# Fitting an antibody to a DUF3024 protein

The surface we are looking at belongs to a bacterial DUF3024 domain-containing protein. It spans several strands carrying both hydrophobic and charged side chains, a loop bearing a tryptophan and a histidine, and the stretch leading to the C-terminus. An antibody Fv covers it with both chains.

Here is the target: MLHQVNLSFKIRGNSVTIFENRAPWHEGIKERTSMKIAQFRYDEKSGKWRLHYPDRNERWHEYWDMEPTKRIGKILAEIDDDPTGIFWG

And here is the starting antibody: VH: EVQLVESGGGLVQPGGSLRLSCAASGFTLSDYLIHWVRQAPGKGLEWVAYIYAKYGLTSYADSVKGRFTISADTSKNTAYLQMNSLRAEDTAVYYCARNGAPPYWLDYGYRIFYLAYWGQGTLVTVSS VL: DIQMTQSPSSLSASVGDRVTITCRASQSILHYLAWYQQKPGKAPKLLIYSASQLQSGVPSRFSGSRSGTDFTLTISSLQPEDFATYYCQQYVSFPYTFGQGTKVEIK

Predicted structure:
């Protein structure tokens, strides 16, 4: 086993969704899990990306603590730093 | 107030047995993972086992697997660690500990499995 | 098993110093790292969970950060009550594993 947990992404239309994938947390569970962590959506009108977060029902909400940006790198840094605790907390 | 109180530590000869108790108050024990973590004198922390009584789940560190059994009595709100075939290297302070997050995240509980509450520990000495 | 390598094993510092302690995981654990403080004869006390989230009641001089599999605990201005041993711990998979500890001593 190389990794107990990793990240992946999927691109669909103008959106990119980040998933957390992990080995089962208990010996009796056989299947790996995949959990939605964040999504950023491209708005063609503004040319900018807007970050979204999931609620517990996996419904997406706009992340207002960050302005839309043309730079994906800023979005990735915000997710990784998680100053609000909403992505990893 | 969340409290965990360990008891049952003492002096025992190698090959002997001892049962530790972890009495919980301020919360329903079966709603959480209850862990045992030990610390040999002057050494670091070593995770030993957990029980998730609500779903009947247990897990053990390799160093104790087959010798130790963790259990719970939900009517007494108490977890137990039955330690058999004790060895000198089992000498340690044994702590029980509980995860920190509310129970409604149980399906994705791995995010809440940090150890927020600890008892004060009970000393087990395995010596001739 | 995921190994946690903590450094330094000990350090000496004065009241008011900025102290940093590092912890490295042998594989990705994302943000699932906790920091504990332990004083002699006492149980460990949770300081930080999810790499950077401060536990309730913990002074704001404590902070945590992550860069990949490298994690840092920082005490911005060391206080007399902060002289203790500090442990990191991964909680992504069992068996849970701890760093070997860092003893912070008065200079």
């Amino acid at each position: 086993m190389l990794h107990q947990v990793n990240l992946s992404f999927k691109i669909r239309g103008n959106s990119v969704t980040i998933f957390e994938n992990r080995a089962p947390w208990h010996e009796g569970i056989k299947e790996r899990t995949s959990m939605k962590i964040a999504q950023f959506r491209y708005d063609e009108k503004s040319g900018k990306w807007r970050l979204h977060y999931p609620d517990r029902n996996e419904r997406w909400h706009e992340y207002w603590d960050m302005e839309p940006t043309k730079r994906i790198g800023k979005i990735l840094a915000e997710i990784d730093d998680d100053p609000t605790g909403i992505f990893w907390g | 107030e969340v409290q965990l109180v360990e008891s049952g530590g003492g002096l025992v000869q190698p090959g002997g047995s001892l049962r530790l108790s972890c009495a919980a108050s301020g919360f329903t024990l079966s709603d959480y993972l209850i862990h045992w973590v030990r610390q040999a004198p002057g050494k670091g922390l070593e995770w030993v086992a957990y029980i998730y009584a609500k779903y009947g789940l247990t897990s053990y560190a390799d160093s104790v697997k087959g010798r130790f059994t963790i259990s719970a009595d939900t009517s007494k709100n108490t977890a137990y660690l039955q330690m058999n075939s004790l060895r000198a290297e089992d000498t340690a302070v044994y702590y029980c500990a509980r995860n920190g997050a509310p129970p409604y995240w149980l399906d994705y509980g791995y995010r809440i499995f940090y150890l927020a509450y600890w008892g004060q520990g009970t000393l087990v000495t395995v010596s001739s | 098993d995921i190994q946690m390598t903590q450094s330094p094993s000990s350090l000496s510092a004065s009241v008011g110093d900025r102290v940093t302690i590092t912890c490295r995981a042998s594989q990705s654990i994302l943000h699932y790292l906790a920091w504990y403080q332990q004083k002699p004869g006492k149980a460990p006390k949770l300081l930080i969970y999810s790499a950077s989230q401060l536990q309730s009641g913990v002074p704001s001089r404590f902070s945590g950060s992550r860069s990949g599999t490298d994690f840092t605990l920082t005490i911005s201005s060391l206080q007399p009550e902060d002289f203790a041993t500090y442990y990191c711990q991964q909680y992504v998979s069992f068996p849970y594993t701890f760093g070997q500890g860092t003893k912070v001593e008065i200079k």

Every structure here is a model, and it is computation, not measurement, that tells us whether a substitution strengthens binding, weakens it or leaves it alone.

Antibody residues carry H: for the heavy chain or L: for the light, and are numbered sequentially along each chain. Residues without a prefix belong to the target. Each mutant is made from the running best and compared with it, beginning with the starting antibody.

## The Trp25 loop and the C-terminal stretch

We begin with H:Leu57Pro/H:Phe113Tyr, and computed binding stays about the same. H:Leu57, in CDR-H2, rests against Trp25 and His26. Proline keeps His26 but trades Trp25 for Ile29. In CDR-H3, H:Tyr113 lies on Trp25 as the phenylalanine does, and adds packing and a hydrogen bond with His26.

Other heavy-chain residues also gather around His26, while L:Ser93 loses Gln4. The new contacts bring no net advantage, and we keep the starting antibody.

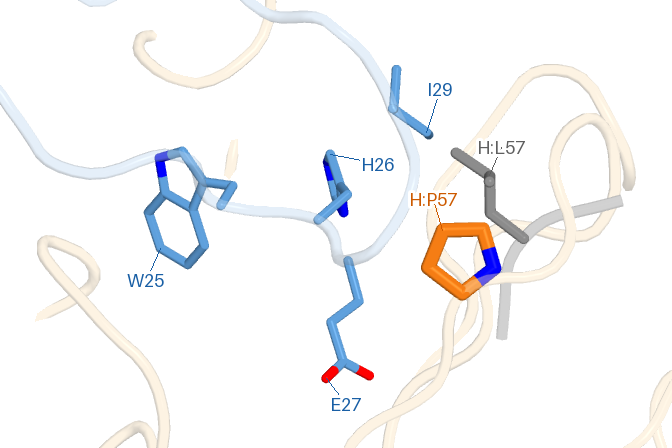
H:Leu57Pro beside Trp25, His26 and Ile29, with the old side chain in gray, the new one in orange and target residues in blue. These views use one predicted model apiece and draw its polar contacts as dashes; a bond that most other predictions lack is treated as absent in the text.

With L:His31Leu/L:Ser50Phe, computed binding goes down sharply. L:His31, in CDR-L1, lies against Trp88 and hydrogen-bonds both to that residue and to the backbone of Asp80. L:Ser50, in CDR-L2, only grazes Trp88 and Gly89. Both polar side chains become hydrophobic, and the antibody can no longer be placed reliably on the target. This pair alone cannot tell us which substitution is responsible.

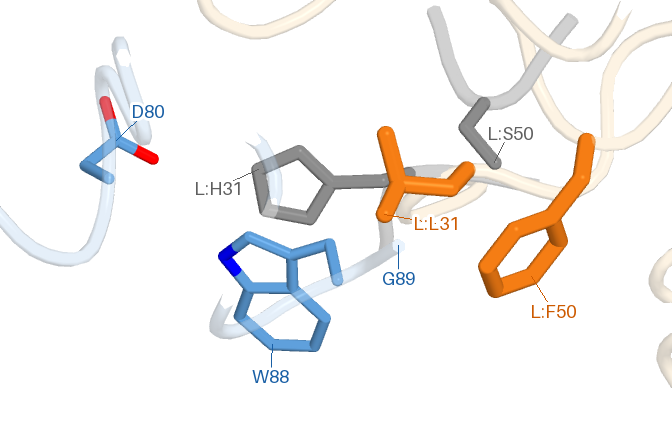
L:His31Leu/L:Ser50Phe with Asp80, Trp88 and Gly89.

L:His31Leu on its own is predicted to bind far worse, again without a trustworthy binding position. So this substitution is enough to cause a large loss, and the effect of L:Ser50Phe remains unknown. Leucine has neither the flat ring of histidine nor its hydrogen-bonding nitrogens, and the site probably depends on one or both.

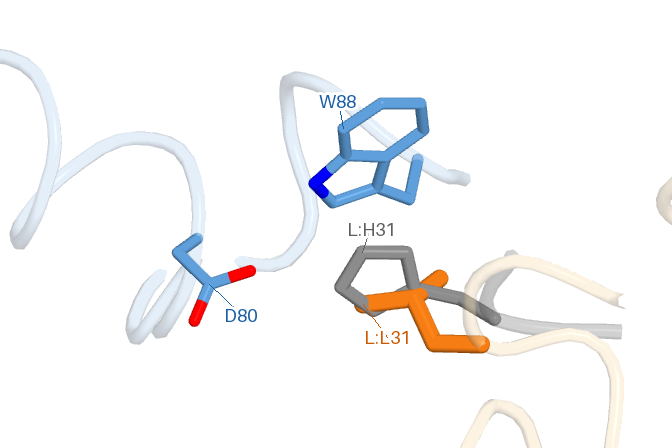
L:His31Leu next to Asp80 and Trp88.

Now take L:His31Met: the modelled interface deteriorates, though less severely than with leucine. Methionine still leans on Trp88, but both hydrogen bonds are gone. Its flexible, unbranched chain may fit against the indole more easily than leucine does. Even so, packing apparently cannot replace the polar contacts, and the histidine stays.

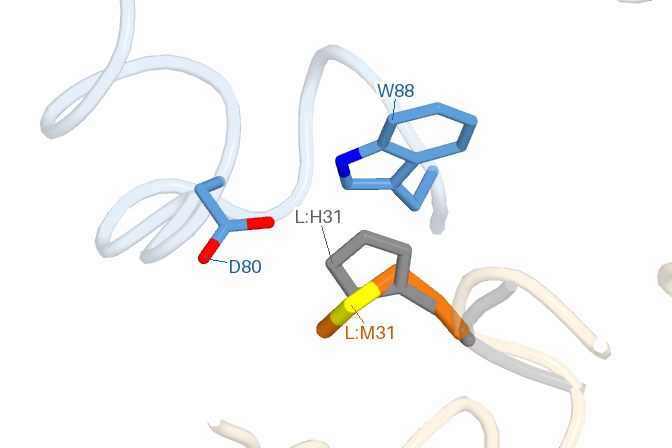
L:His31Met next to Asp80 and Trp88.

H:Tyr110Phe/L:Ser50Thr leaves computed binding essentially level. Without its hydroxyl, the ring at H:110 in CDR-H3 contacts Trp25 instead of Arg22. Threonine at L:50, still small and polar, turns a glancing contact into packing against Trp88 and a hydrogen bond to the Gly89 backbone. Meanwhile, H:Tyr50 loses its hydrogen bond to His26. Gains and losses may cancel, and neither substitution is kept.

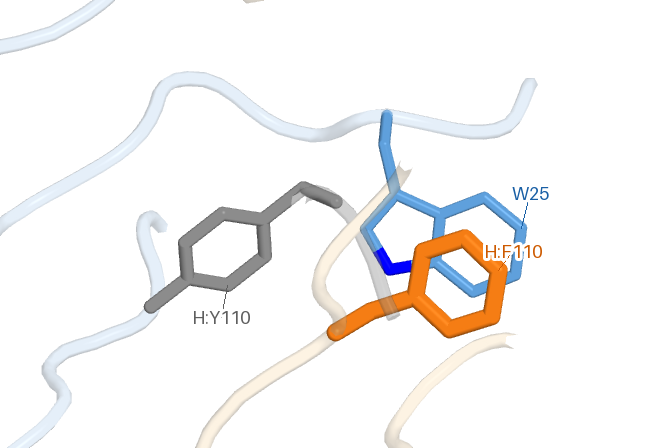
H:Tyr110Phe near Trp25, with the old binder laid onto the new pose.

## Arg56 and the strands around Glu20

For H:Tyr104Leu, the prediction is about the same binding as before. This CDR-H3 tyrosine only brushes Arg56, whereas leucine settles against it, and H:Arg111 picks up a contact with Trp88. Arginine has a hydrocarbon stem that can accommodate a leucine, but the closer fit seems to be worth little here. The running best is unchanged.

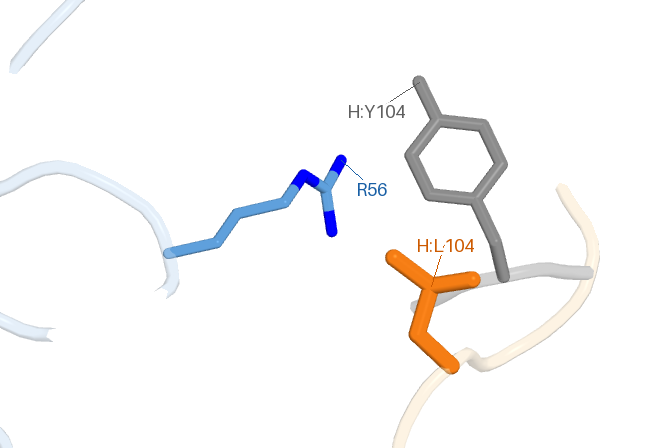
H:Tyr104Leu alongside Arg56.

When we make L:Leu30Glu, computed binding goes down. In CDR-L1, L:Leu30 nestles among Val5, Leu7, Glu20 and Trp88, touching both the strands and the C-terminal stretch. The mutant has no dependable pose, so we must reason from those original contacts. Glutamate would bring a charge into a largely hydrophobic patch, beside another carboxylate. Both the cost of shedding water and repulsion from Glu20 are plausible penalties.

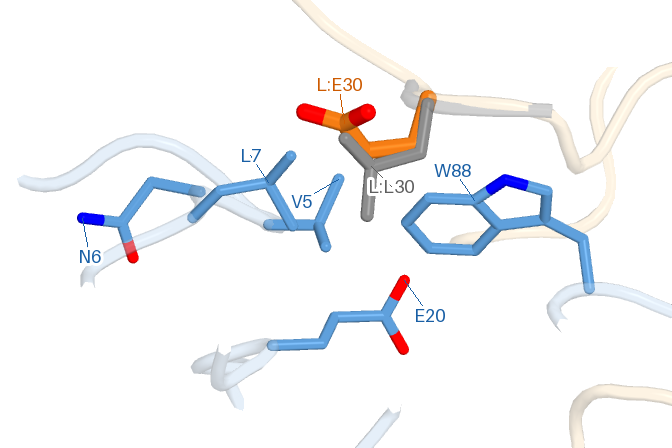
L:Leu30Glu among Val5, Leu7, Glu20 and Trp88.

Next comes H:Arg111Leu, and the modelled interface deteriorates badly. Consider what this CDR-H3 arginine does: it forms a salt bridge with Glu20, lies along Met35 and hydrogen-bonds to the backbone of Phe87. Leucine could offer some packing, but it is shorter and has no charge or side-chain hydrogen-bond donor. Losing that polar link between two parts of the target probably explains why no convincing complex emerges.

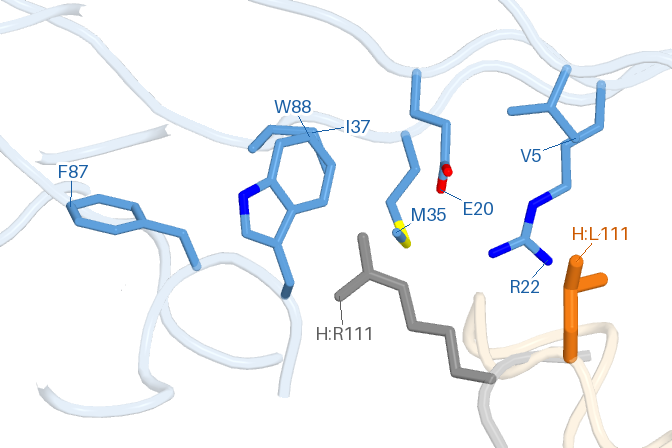
H:Arg111Leu and its surroundings, including Glu20, Met35, Phe87 and Trp88.

## Gln4, the acidic pair and the Trp25 loop

Moving to CDR-L3, L:Ser93Ala/L:Phe94Gly makes no appreciable difference to computed binding. Alanine touches Gln4 just as serine does, suggesting that this contact needs no hydroxyl. Glycine gives up the faint contact between L:Phe94 and Trp25. Across the interface, His26 gains packing from H:Tyr50 and a hydrogen bond from the backbone of H:Thr58. The smaller side chains are tolerated together, but are not carried forward.

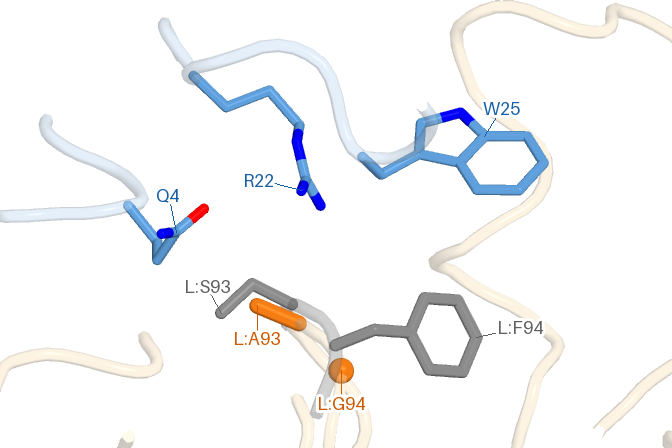
L:Ser93Ala/L:Phe94Gly with Gln4, Arg22 and Trp25.

The L:Ser52Phe mutant is predicted to bind worse. This CDR-L2 serine lies at the fringe, just within reach of Asp81, and phenylalanine merely skims Asp80 and Asp81. Such light contacts do not really explain the loss. One possibility is that a bulky hydrophobic ring is a poor neighbour for two carboxylates that favor water.

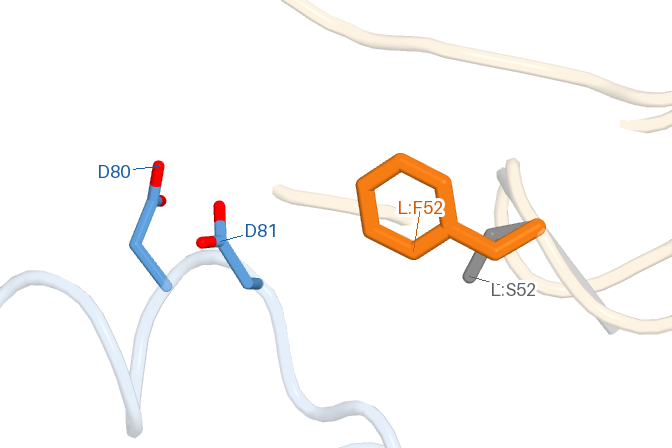
L:Ser52Phe near Asp80 and Asp81.

With H:Leu57Phe/L:Phe94Leu, computed binding holds roughly steady. The new ring at H:57 keeps Trp25 and His26 and extends to Ile29, while H:Leu33 comes against Trp25. In the light chain, L:Leu94 leaves Trp25 and only grazes Met1. The backbone hydrogen bond from L:Val92 to Arg22 gives way to one from H:Asp107, and L:Ser93 loses Gln4. Better loop coverage may be offset by these losses, but we cannot separate the two substitutions.

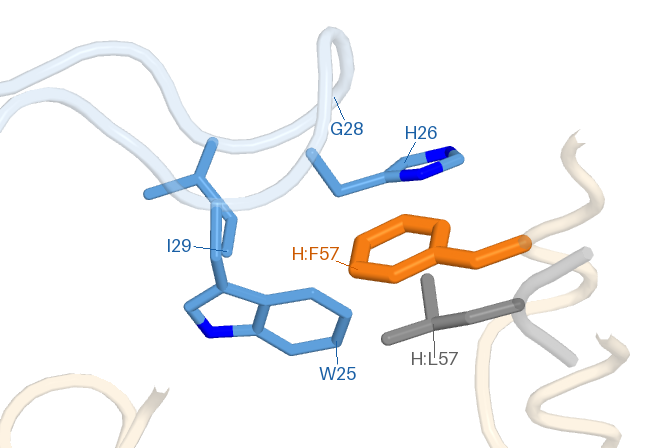
H:Leu57Phe beside Trp25, His26, Gly28 and Ile29.

At the same position we have H:Leu57Tyr, and the modelled interface improves. Tyrosine preserves the contacts with Trp25 and His26 and adds Ile29, and again H:Leu33 meets Trp25. A broad ring plausibly covers this loop better than leucine, which misses Ile29, or proline, which misses Trp25.

Notice, though, that phenylalanine reaches the same residues. The difference could lie in the tyrosine hydroxyl or in the light-chain substitution that accompanies phenylalanine, and the contacts do not settle it. H:Leu57Tyr becomes the running best.

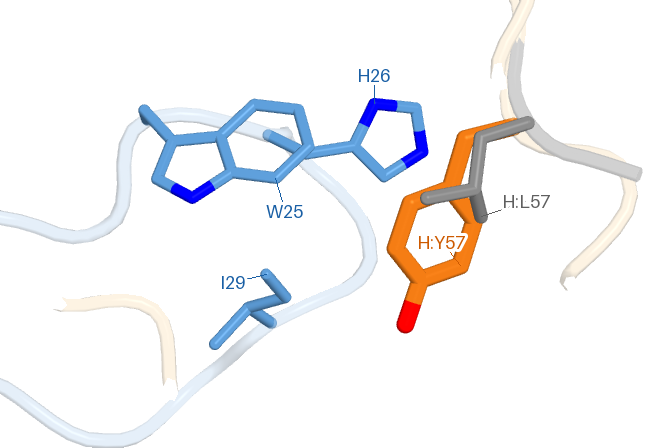
H:Leu57Tyr beside Trp25, His26 and Ile29.

## The target's termini, His26 and the surface under CDR-H3

On that background, L:Ser28Leu/L:Ser50Tyr sends computed binding down steeply. In the running best, L:Ser28 of CDR-L1 scarcely reaches Val5, and L:Ser50 hydrogen-bonds to the backbone of Trp88. The mutant cannot be positioned with any confidence.

Crowding at L:50 is a reasonable suspicion, since the mutant with threonine there is tolerated and both with aromatic rings fare very poorly. But each ring arrives with another substitution, so the case remains open.

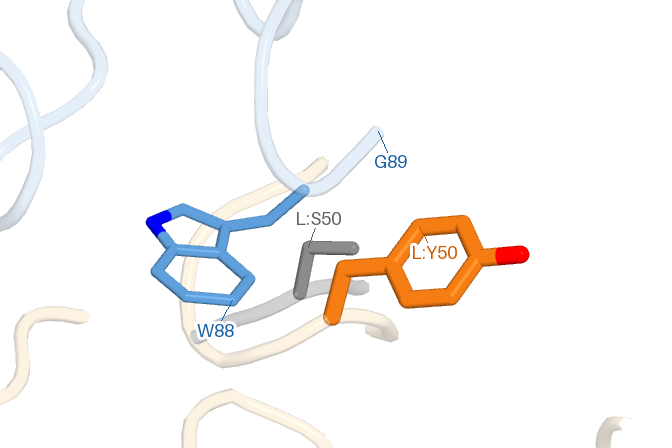
L:Ser50Tyr with Trp88 and Gly89.

Back in CDR-H2, H:Tyr50Phe is predicted to bind worse. The tyrosine rests on Trp25 and hydrogen-bonds to His26. Phenylalanine touches both residues but cannot make that bond. A new hydrogen bond from the H:Thr58 backbone to His26 does not compensate, nor does packing between H:Tyr108 and Met35. Because only the hydroxyl is removed, we can infer that it matters here, and the tyrosine stays.

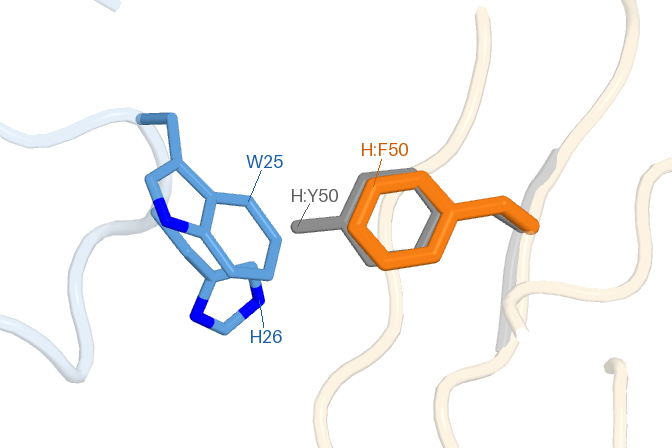
H:Tyr50Phe next to Trp25 and His26.

H:Gly109Val/L:Ser28Arg leaves computed binding about where it is. In CDR-H3, the glycine lightly touches Trp25 and Thr33, and valine supplies a side chain that sits against Trp25. L:Arg28 reaches further than serine, lying along Val5 and Asn6 and hydrogen-bonding to the Val5 backbone. H:Tyr108 also meets Met35. The contacts do not explain why these additions yield nothing, and the running best stands.

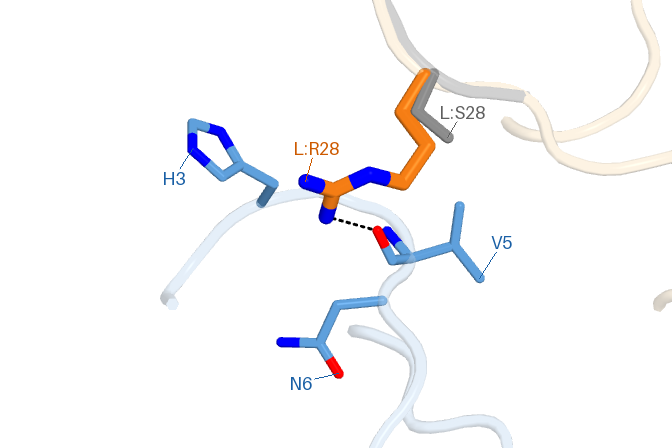
L:Ser28Arg alongside His3, Val5 and Asn6.

With H:Asp107Tyr/L:Ser28Arg, computed binding goes up. H:Asp107, in CDR-H3, has no stable contact with the target, whereas tyrosine lies against Met35, Arg56 and Glu58. Its ring suits methionine and the hydrocarbon portions of the charged side chains, and removing a negative charge near Glu58 may also help. L:Arg28 replaces a marginal touch on Val5 with packing along His3, Val5 and Asn6.

Since L:Ser28Arg brings no gain alongside H:Gly109Val, it is tempting to credit the tyrosine. Neither substitution is tested alone, however, so the gain belongs to the pair, and both are kept.

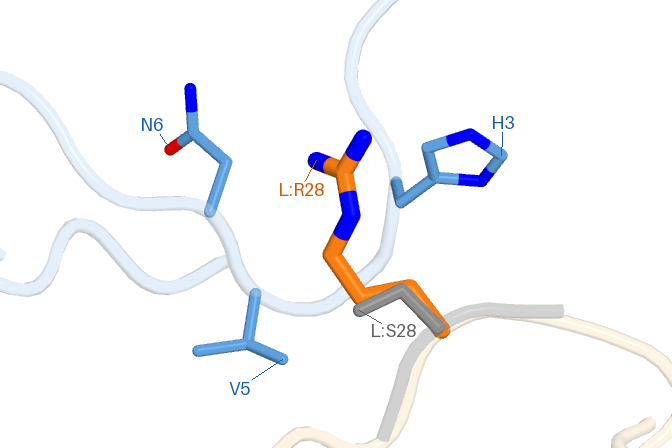
L:Ser28Arg with the target's His3, Val5 and Asn6.

## The whole interface

The best design overall carries H:Leu57Tyr/H:Asp107Tyr/L:Ser28Arg. It is predicted to bind far better than the starting antibody, with moderate confidence in the modelled interface.

Here is its sequence: VH: EVQLVESGGGLVQPGGSLRLSCAASGFTLSDYLIHWVRQAPGKGLEWVAYIYAKYGYTSYADSVKGRFTISADTSKNTAYLQMNSLRAEDTAVYYCARNGAPPYWLYYGYRIFYLAYWGQGTLVTVSS VL: DIQMTQSPSSLSASVGDRVTITCRASQRILHYLAWYQQKPGKAPKLLIYSASQLQSGVPSRFSGSRSGTDFTLTISSLQPEDFATYYCQQYVSFPYTFGQGTKVEIK

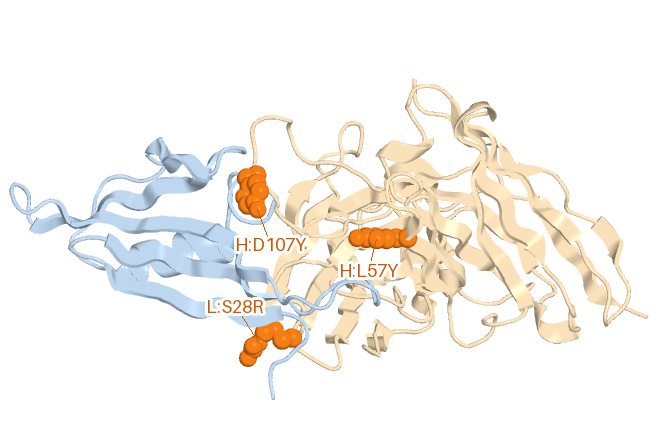
The whole final complex, with the target in pale blue, the binder in pale orange and side chains that differ from the start as orange spheres.

So what does this target want from a binder? Around Glu20 and Trp88, the predictions favor a long, positive side chain at H:111, a hydrophobic one at L:30, and a histidine at L:31 that can both pack and hydrogen-bond. At the Trp25 loop they favor tyrosines, with H:Tyr50 bonding to His26 and H:Tyr57 extending to Ile29. They also favor, as a pair, an aromatic ring at H:107 against Met35, Arg56 and Glu58, and an arginine at L:28 along the target's N-terminal residues.

They argue against exchanging the polar contacts of H:Arg111, L:His31 or H:Tyr50 for hydrophobic packing alone, against a negative charge at L:30, and against a bulky ring at L:52. More tentatively, they favor keeping L:50 small and polar. Extra contacts often leave computed binding unchanged, and where it does go up, the antibody covers more of the target while keeping its central polar contacts intact.